# Side-chain replacements in a nanobody against a DUF2141 protein

The target is a DUF2141 domain-containing protein from Flavobacteriales: MLLIAPLFGSAQQTTFKLIGVQDYDGVIRVAVYSDEEGYKKEKTNMLYTFEKKELVFGFMKITLNLKPGKYAIAFLDDTNQDARMNYNLFGVPQEGYGFSRIVDYGFSKPDFKETLIEVKEGSNTFDIHFNYF

The starting binder is a nanobody: QVQLQESGGGLVQAGDSLRLSCTTSGSTSGIQDTGWFRQAPGEEREFGASINRNGSTRYADSVKGRFTISRDNAKNTVYLQMNSLKAEDTAVYYCAAYTQDRGRWFTEPIYWGQGTQVTVSS

The predicted pose of the binder on its target:
């Protein structure tokens, strides 16, 4: 077991600028989807949690390491830390949420294709706008 | 609605100290962050310092080590202690509060004071 992971498709530092986070308690939960089936079923192994200590006037940065590719990414402002982003993203109006590429939110979950961002080799930075009902 | 009232600005010499105060009133329970921004002539408003509801503080690199933000919850007042002032610190200083905004009738979750002038002579 001395094989090193292949160098191709190496994870790239990917920065997300979170904008408009309104609750300073709890955590930010992040779900990364690499295909439409996972996105629709809200099933992924790429789940992350970030503390909110860096918030300044609703703004913070987070960093993930993602291999080059296209992703839909969902963010939950999990104020009570119940970890329900995968089940209740649109059914829990008191918590904030965001999706990659989405600025203007409707009442339904965005389509997978609308959210897709591409992680490339090198610098990757994306703005994430949170929405609260 | 949150109302913010600044005080403590003025004209001082380089090297002097000055303390700004910001008193908040109105619907203050939703405030998540309170802080100070500044705007020098001909420049954009820039972040200076903040203190959040949990007591954590943040500073811009340009003021770190010289400015200290603090809060007196009993007085609903946030202070900015500015030490070792430089000519480059000359600006209008604005208190700001970042609030939870659950109504669509509010356009921004940030409330601003009217500003107080700080002028530092060399």
């Amino acid at each position: 077991m001395l094989l090193i992971a292949p160098l191709f498709g190496s994870a790239q530092q990917t920065t997300f600028k979170l904008i408009g986070v309104q609750d300073y308690d709890g955590v930010i939960r992040v779900a990364v989807y690499s295909d439409e089936e996972g996105y629709k079923k809200e099933k992924t192994n790429m789940l992350y949690t970030f503390e909110k200590k860096e918030l300044v006037f609703g703004f913070m940065k987070i960093t993930l390491n993602l291999k080059p590719g296209k992703y839909a990414i969902a963010f939950l402002d999990d104020t009570n830390q119940d970890a329900r982003m995968n089940y209740n993203l649109f059914g829990v109006p008191q918590e904030g949420y965001g999706f990659s590429r989405i600025v203007d939110y409707g009442f339904s979950k965005p389509d997978f294709k609308e959210t897709l961002i591409e992680v490339k080799e090198g610098s990757n930075t994306f703005d994430i706008h949170f929405n609260y009902f | 609605q949150v109302q913010l009232q600044e005080s403590g600005g003025g004209l001082v010499q380089a090297g002097d100290s000055l303390r700004l105060s910001c008193t908040t009133s109105g619907s203050t329970s939703g405030i998540q962050d309170t802080g100070w921004f500044r705007q020098a002539p001909g420049e954009e408003r820039e972040f200076g310092a903040s203190i959040n509801r949990n007591g954590s503080t943040r500073y811009a690199d340009s003021v770190k080590g010289r400015f200290t933000i603090s809060r007196d919850n009993a007085k609903n007042t946030v202070y900015l202690q500015m030490n070792s002032l430089k000519a480059e610190d000359t600006a209008v200083y604005y208190c700001a509060a970042y609030t939870q905004d659950r109504g669509r009738w509010f356009t921004e979750p940030i409330y601003w004071g009217q500003g107080t002038q700080v002028t530092v002579s060399s």

The site centres on two target loops, one carrying Val21, Gln22, Asp23 and Tyr24, the other Val56, Phe57 and Gly58. All three binder CDRs and the framework residues Phe37 and Phe47 make contact. Numbering is sequential along each chain, not an antibody scheme.

Every structure and binding effect here is calculated, not measured. Each variant is compared with the parent sequence, the best design up to that point.

## Aspartate 33 to glutamate, arginine 58 to histidine, tyrosine 98 to leucine

Binder Asp33 touches target Tyr24 and Phe57, hydrogen bonding to both. Binder Arg58 meets target Val56 and the Lys53 backbone. Binder Tyr98 lies against target Tyr24, Phe57 and Gly58 and bonds to the Val21 backbone. What follows when all three change?

Prediction: Computed binding goes down sharply, and no reliable pose emerges. Glutamate may overshoot the aspartate's partners, while leucine offers less surface than tyrosine.

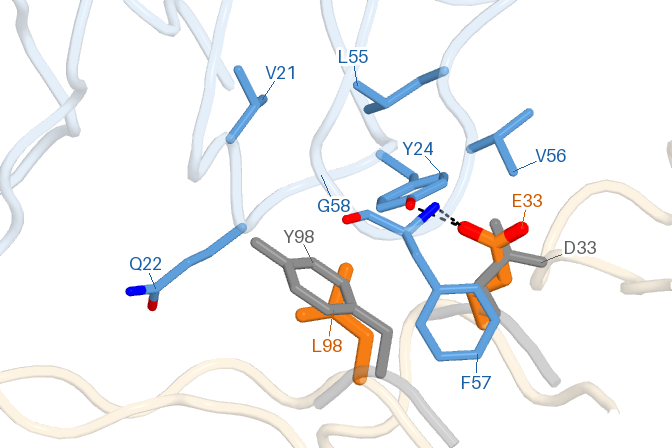
Aspartate 33 to glutamate and tyrosine 98 to leucine near target Tyr24 and Phe57, with old side chains gray, new ones orange and target residues blue. Each close-up shows one of several predicted models, with close polar atoms joined by dashes; some don't hold up in repeat predictions, and the text doesn't count them.

## Aspartate 33 to leucine, arginine 58 to lysine, glutamate 108 to valine

Binder Asp33 bridges both target loops, Arg58 reaches the second, and Glu108 has no lasting contact. How does this combination fare?

Prediction: Computed binding goes far down, leaving the placement uncertain. Leucine resembles aspartate in shape but cannot make its hydrogen bonds, a plausible cost.

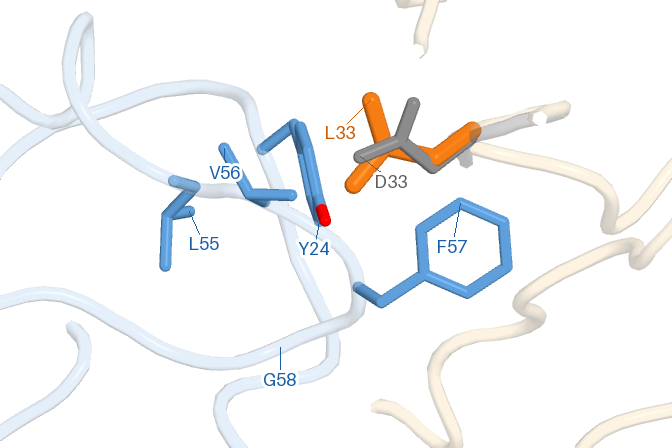
Aspartate 33 to leucine, overlaid on the parent pose near target Tyr24 and Phe57.

## Arginine 58 to valine, tyrosine 98 to serine, aspartate 101 to asparagine

Binder Arg58 touches target Val56, Tyr98 spans both loops, and Asp101 bonds through its backbone to target Gln22. What do these replacements bring?

Prediction: Computed binding goes down steeply, with no dependable pose. Serine keeps a hydroxyl but probably leaves a gap where the ring lay.

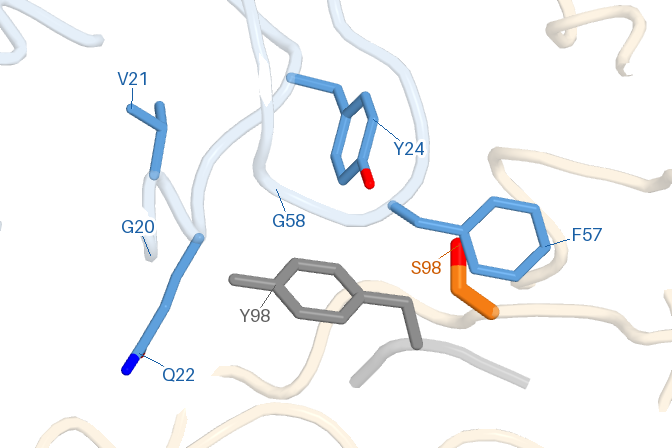
Tyrosine 98 to serine beside target Val21, Tyr24 and Phe57.

## Tyrosine 98 to histidine, aspartate 101 to glutamate

Binder Tyr98 rests its ring against target Phe57, while Asp101 holds target Gln22 by its main chain. How do another ring and another acid compare?

Prediction: Down goes computed binding, by a wide margin, and the pose is unresolved. A backbone bond should tolerate a new side chain, so suspicion falls on the smaller, more polar histidine.

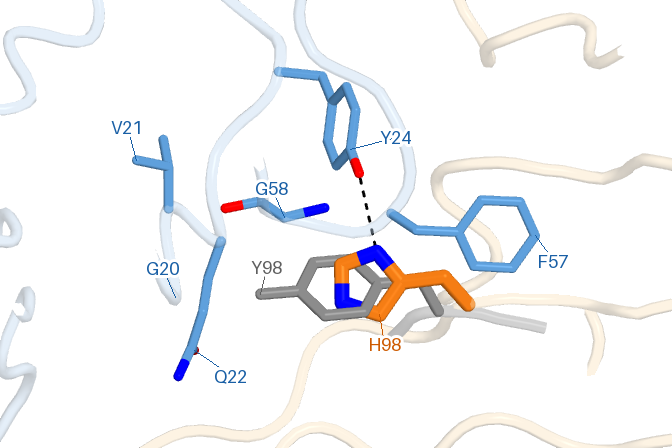
Tyrosine 98 to histidine near target Val21 and Phe57.

## Arginine 53 to asparagine, tyrosine 98 to phenylalanine

Binder Arg53 and Tyr98 both lean on target Tyr24. What happens when each is shortened?

Prediction: Computed binding goes down heavily, without a credible pose. Phenylalanine lacks tyrosine's reach and hydrogen-bonding tip, but lost contact from Arg53 could matter as much.

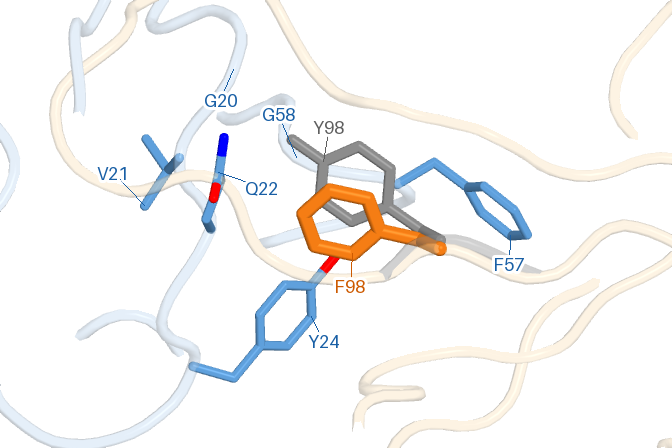
Tyrosine 98 to phenylalanine, overlaid on the parent pose near target Val21, Tyr24 and Phe57.

## Arginine 58 to glutamate, glutamine 100 to arginine

Binder Arg58 bonds to the target's Lys53 backbone and touches its Val56. Binder Gln100 touches target Gln22 and hydrogen bonds to Asp23. What does rearranging the charges do?

Prediction: Computed binding goes up, and this variant becomes the parent sequence. Arg100 lies along target Gln22 and Asp23, forming a salt bridge with the latter. Glu58 keeps only the Val56 contact, and Tyr98 gains contact with target Val21. The new charge pair is a likely contributor, though neither replacement is tested alone.

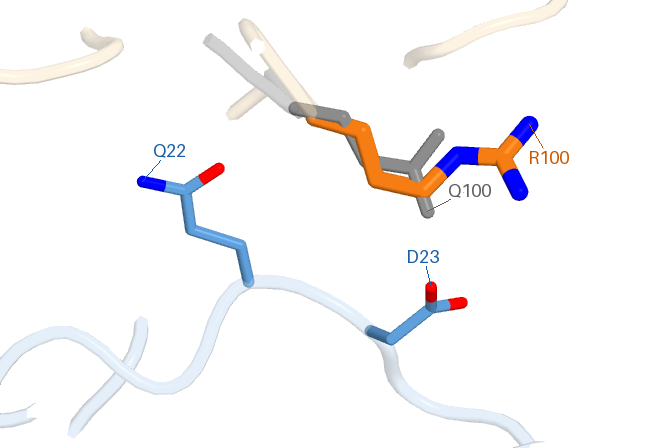
Glutamine 100 to arginine beside target Gln22 and Asp23.

## Asparagine 52 to threonine, tyrosine 98 to threonine

Binder Asn52 touches target Tyr24, and Tyr98 meets target Val21, Tyr24, Phe57 and Gly58. How do two threonines perform?

Prediction: They send computed binding far down, with no trustworthy pose. A short, branched side chain probably cannot span both loops from position 98.

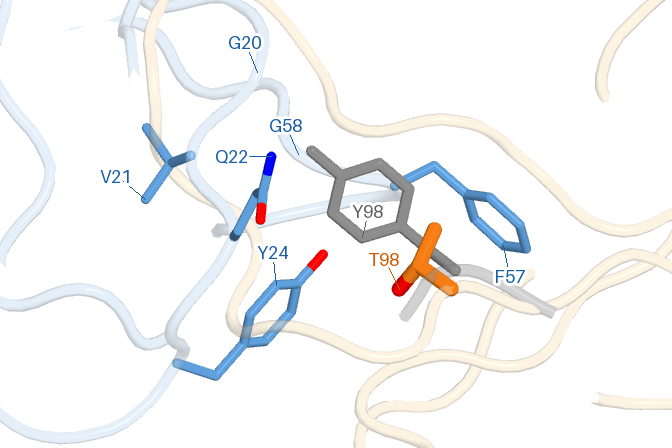
Tyrosine 98 to threonine, overlaid on the parent pose near target Val21, Tyr24 and Phe57.

## Glutamine 32 to leucine, arginine 102 to valine

Binder Gln32 touches target Gln22 and Tyr24, bonding to the latter's backbone. In this parent, binder Arg102 pairs with target Asp23 and also reaches Tyr132 and the Gln94 backbone. What comes of making both nonpolar?

Prediction: Computed binding goes down markedly, and no clear pose remains. Neither new side chain can hydrogen bond, and the forfeited salt bridge may be costly.

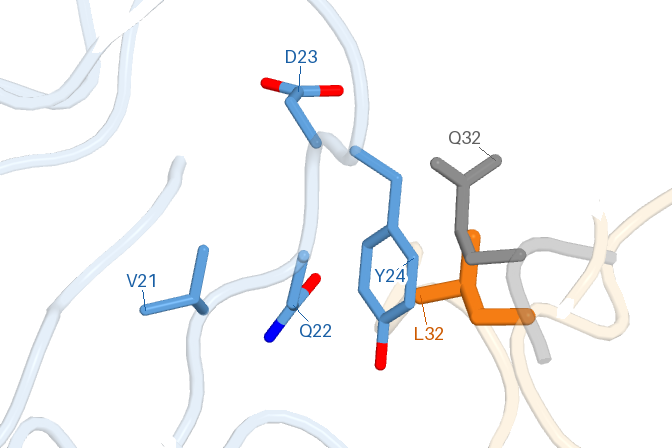
Glutamine 32 to leucine near target Gln22 and Tyr24.

## Glutamine 32 to glutamate, proline 109 to tyrosine

Binder Gln32 and Pro109 both touch target Gln22. How does the site receive an acid and an aromatic ring?

Prediction: Computed binding goes a long way down, with the pose in doubt. Glutamate may be repelled by target Asp23, or tyrosine may disturb the CDR3 loop.

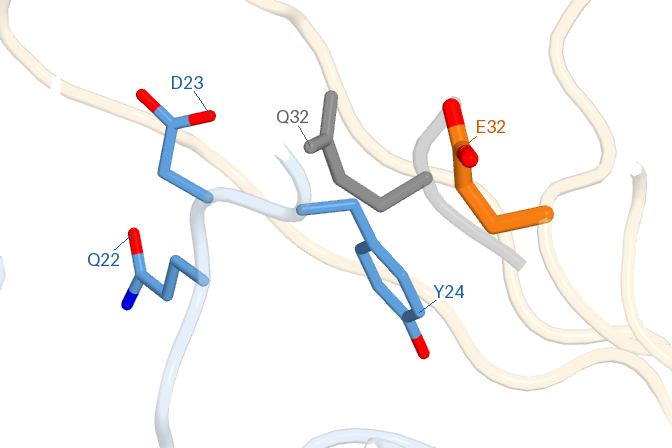
Glutamine 32 to glutamate beside target Gln22, Asp23 and Tyr24.

## Serine 50 to aspartate, glutamate 58 to arginine, tyrosine 98 to histidine

Binder Ser50 and Tyr98 contact target Phe57, and Glu58 contacts target Val56. Which way does this trio move things?

Prediction: Computed binding goes down drastically, yielding no firm pose. Besides shrinking the ring at 98, the variant puts a charge by a hydrophobic target residue, probably a poor match.

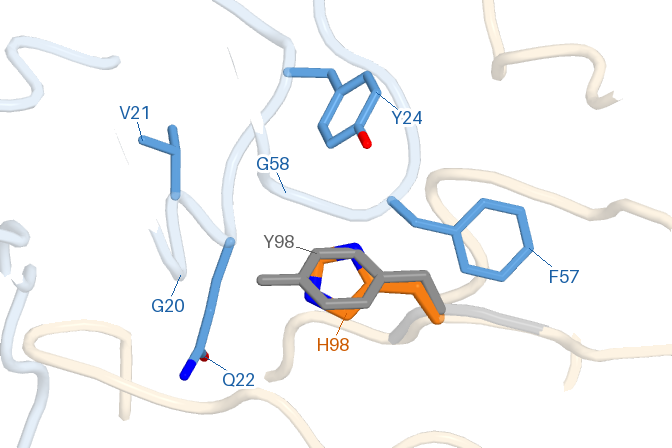
Tyrosine 98 to histidine, overlaid on the parent pose near target Tyr24 and Phe57.

## Aspartate 33 to asparagine, glycine 35 to isoleucine, asparagine 52 to threonine

Binder Asp33 bonds to both target loops, Gly35 grazes target Phe57, and Asn52 rests on target Tyr24. What is the combined effect?

Prediction: Again computed binding goes far down, with no settled pose. Isoleucine may crowd Phe57, and asparagine alters the hydrogen-bonding pattern at 33.

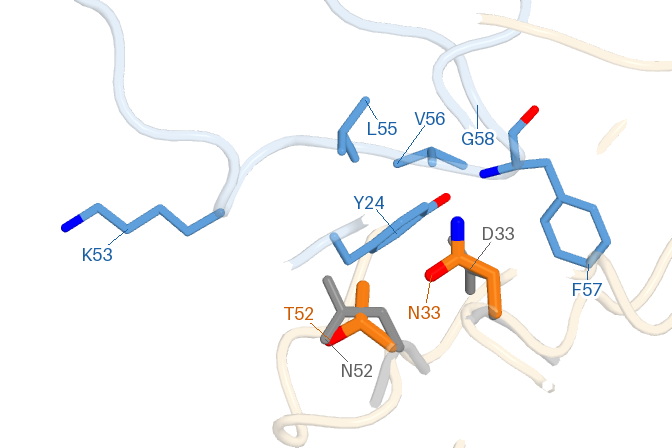
Aspartate 33 to asparagine and asparagine 52 to threonine, overlaid on the parent pose near target Tyr24 and Phe57.

## Glutamate 58 to leucine, alanine 96 to tyrosine

Binder Glu58 touches target Val56, and Ala96 touches target Phe57. How does this patch respond to more hydrophobic surface?

Prediction: Computed binding goes down severely, and no convincing pose appears. Tyrosine plausibly takes the space that Phe57 needs.

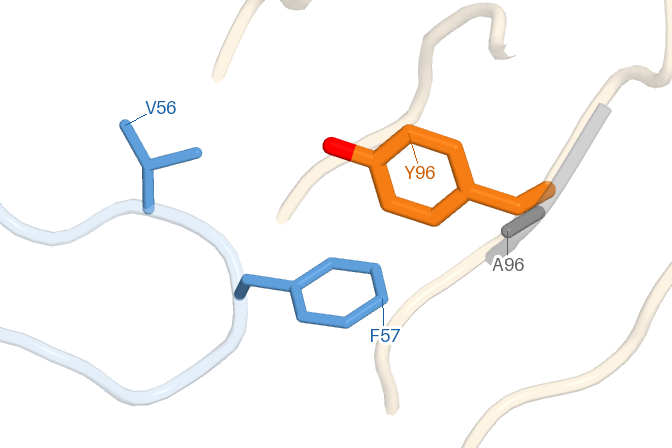
Alanine 96 to tyrosine beside target Val56 and Phe57.

## Threonine 34 to methionine, tyrosine 98 to isoleucine

Binder Thr34 only brushes target Phe57, whereas Tyr98 sits against it. What do two nonaromatic hydrophobic residues do?

Prediction: With them, computed binding goes down greatly, and the pose is indeterminate. Isoleucine lacks a broad, flat face, though methionine could also unsettle CDR1.

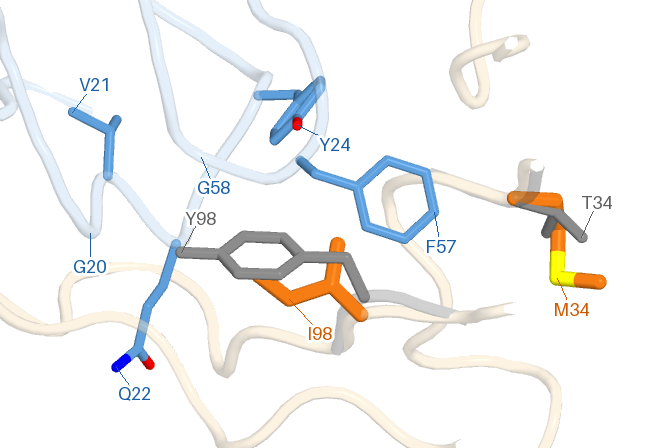
Tyrosine 98 to isoleucine and threonine 34 to methionine, overlaid on the parent pose near target Tyr24 and Phe57.

## Asparagine 54 to arginine, arginine 100 to glutamine

Binder Asn54 skims target Tyr24 and Asp25, while Arg100 pairs with target Asp23. What results from moving the positive charge?

Prediction: Computed binding holds about level, and the parent sequence stays. Arg54 forms a salt bridge with target Asp25, and Gln100 hydrogen bonds to Asp23. One charge pair may simply offset the loss of the other.

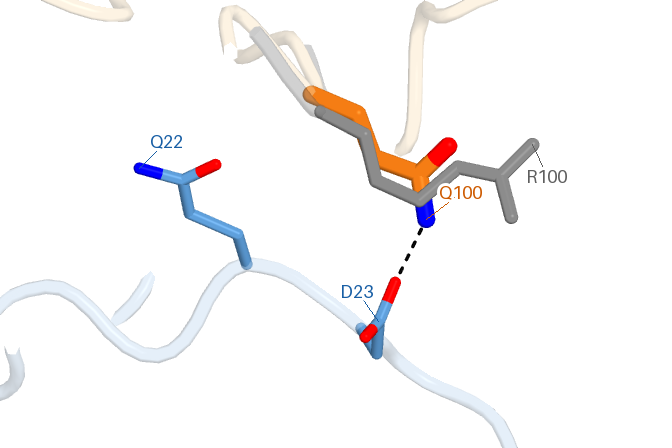
Arginine 100 to glutamine beside target Gln22 and Asp23.

## Glutamate 58 to glutamine, threonine 107 to aspartate

Binder Glu58 touches target Val56, and Thr107 has no persistent contact. What happens when one acid leaves and another arrives?

Prediction: Computed binding goes up, so both replacements enter the parent sequence. Gln58 keeps the Val56 contact and bonds to the target's Lys53 backbone, probably because an amide can donate a hydrogen bond where a carboxylate cannot. Arg100 loses some contact with Asp23. Asp107 stays off the target, so contacts cannot explain any share it has.

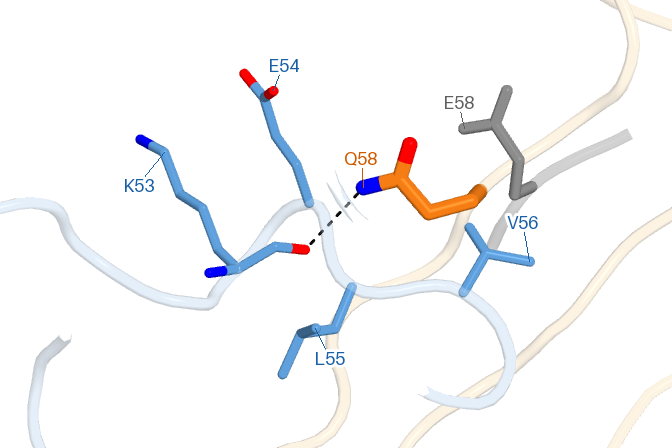
Glutamate 58 to glutamine near target Lys53 and Val56.

## Glutamine 32 to phenylalanine, tyrosine 98 to tryptophan, proline 109 to alanine

Binder Gln32 meets target Gln22 and Tyr24, Tyr98 spans both loops, and Pro109 now lacks a stable contact. Where do these replacements lead?

Prediction: Up goes computed binding, and all three are kept. The pose shifts: Trp98 lies against target Gly20, Phe57 and Gly58, Phe32 touches target Gln22, and Ala109 makes no regular contact. Binder Phe37 gains target Val56, while Ser50 and Asn52 bond to target Tyr24 and the Gln22 backbone, respectively. Asp33 loses its bond to the Phe57 backbone, and Gln58 lets go of Lys53 and Val56.

Tryptophan's broad face may suit the glycines, which leave their backbone exposed. The old bond to Val21 appears dispensable in this pose, but the credit belongs to the three replacements together.

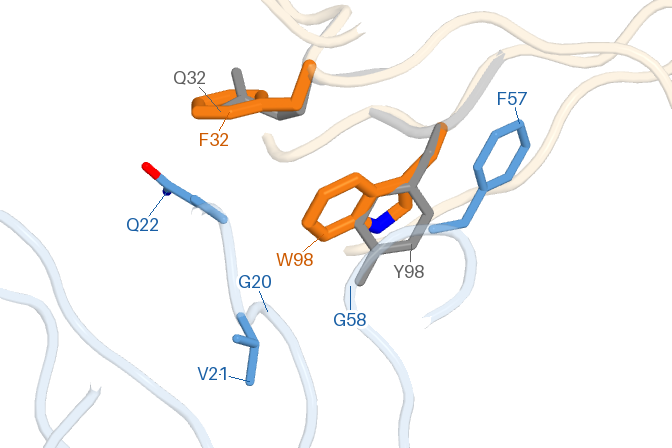
Tyrosine 98 to tryptophan and glutamine 32 to phenylalanine near target Gly20, Gln22 and Phe57, with the old binder overlaid on the new pose.

## What the target asks of a binder

The best design overall carries Phe32, Gln58, Trp98, Arg100, Asp107 and Ala109: QVQLQESGGGLVQAGDSLRLSCTTSGSTSGIFDTGWFRQAPGEEREFGASINRNGSTQYADSVKGRFTISRDNAKNTVYLQMNSLKAEDTAVYYCAAWTRDRGRWFDEAIYWGQGTQVTVSS

Its computed binding is far above that of the starting nanobody, and its modelled interface is moderately confident.

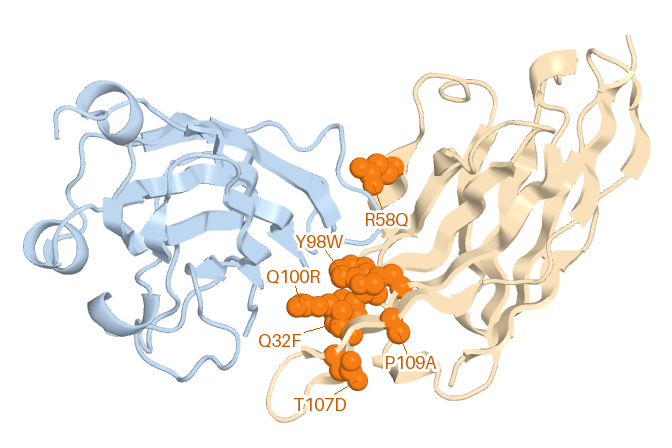
The final complex, with the target pale blue, the binder pale orange and side chains that differ from the start as orange spheres.

The predictions favor a hydrophobic cradle for target Val56 and Phe57, built from binder Phe37, Phe47, Ala96, Trp98 and Ile110. Position 98 appears to need a large aromatic residue. Every variant with something smaller than tyrosine there fares much worse, though always alongside other replacements.

Around target Tyr24, they favor compact polar side chains: binder Asp33, Ser50, Asn52 and Ser56. Phe32 covers target Gln22. Hydrogen-bond donors with reach suit positions 58 and 100, where Gln58 finally meets the target's Leu55 backbone, and Arg100 the backbones of Gly20 and Phe130 instead of Asp23.

Since the replacements come in groups, the cautions are inferences. The predictions favor keeping Asp33, and avoiding a smaller residue at 98, bulk at 35 or 96, and an acid at 32 or 50.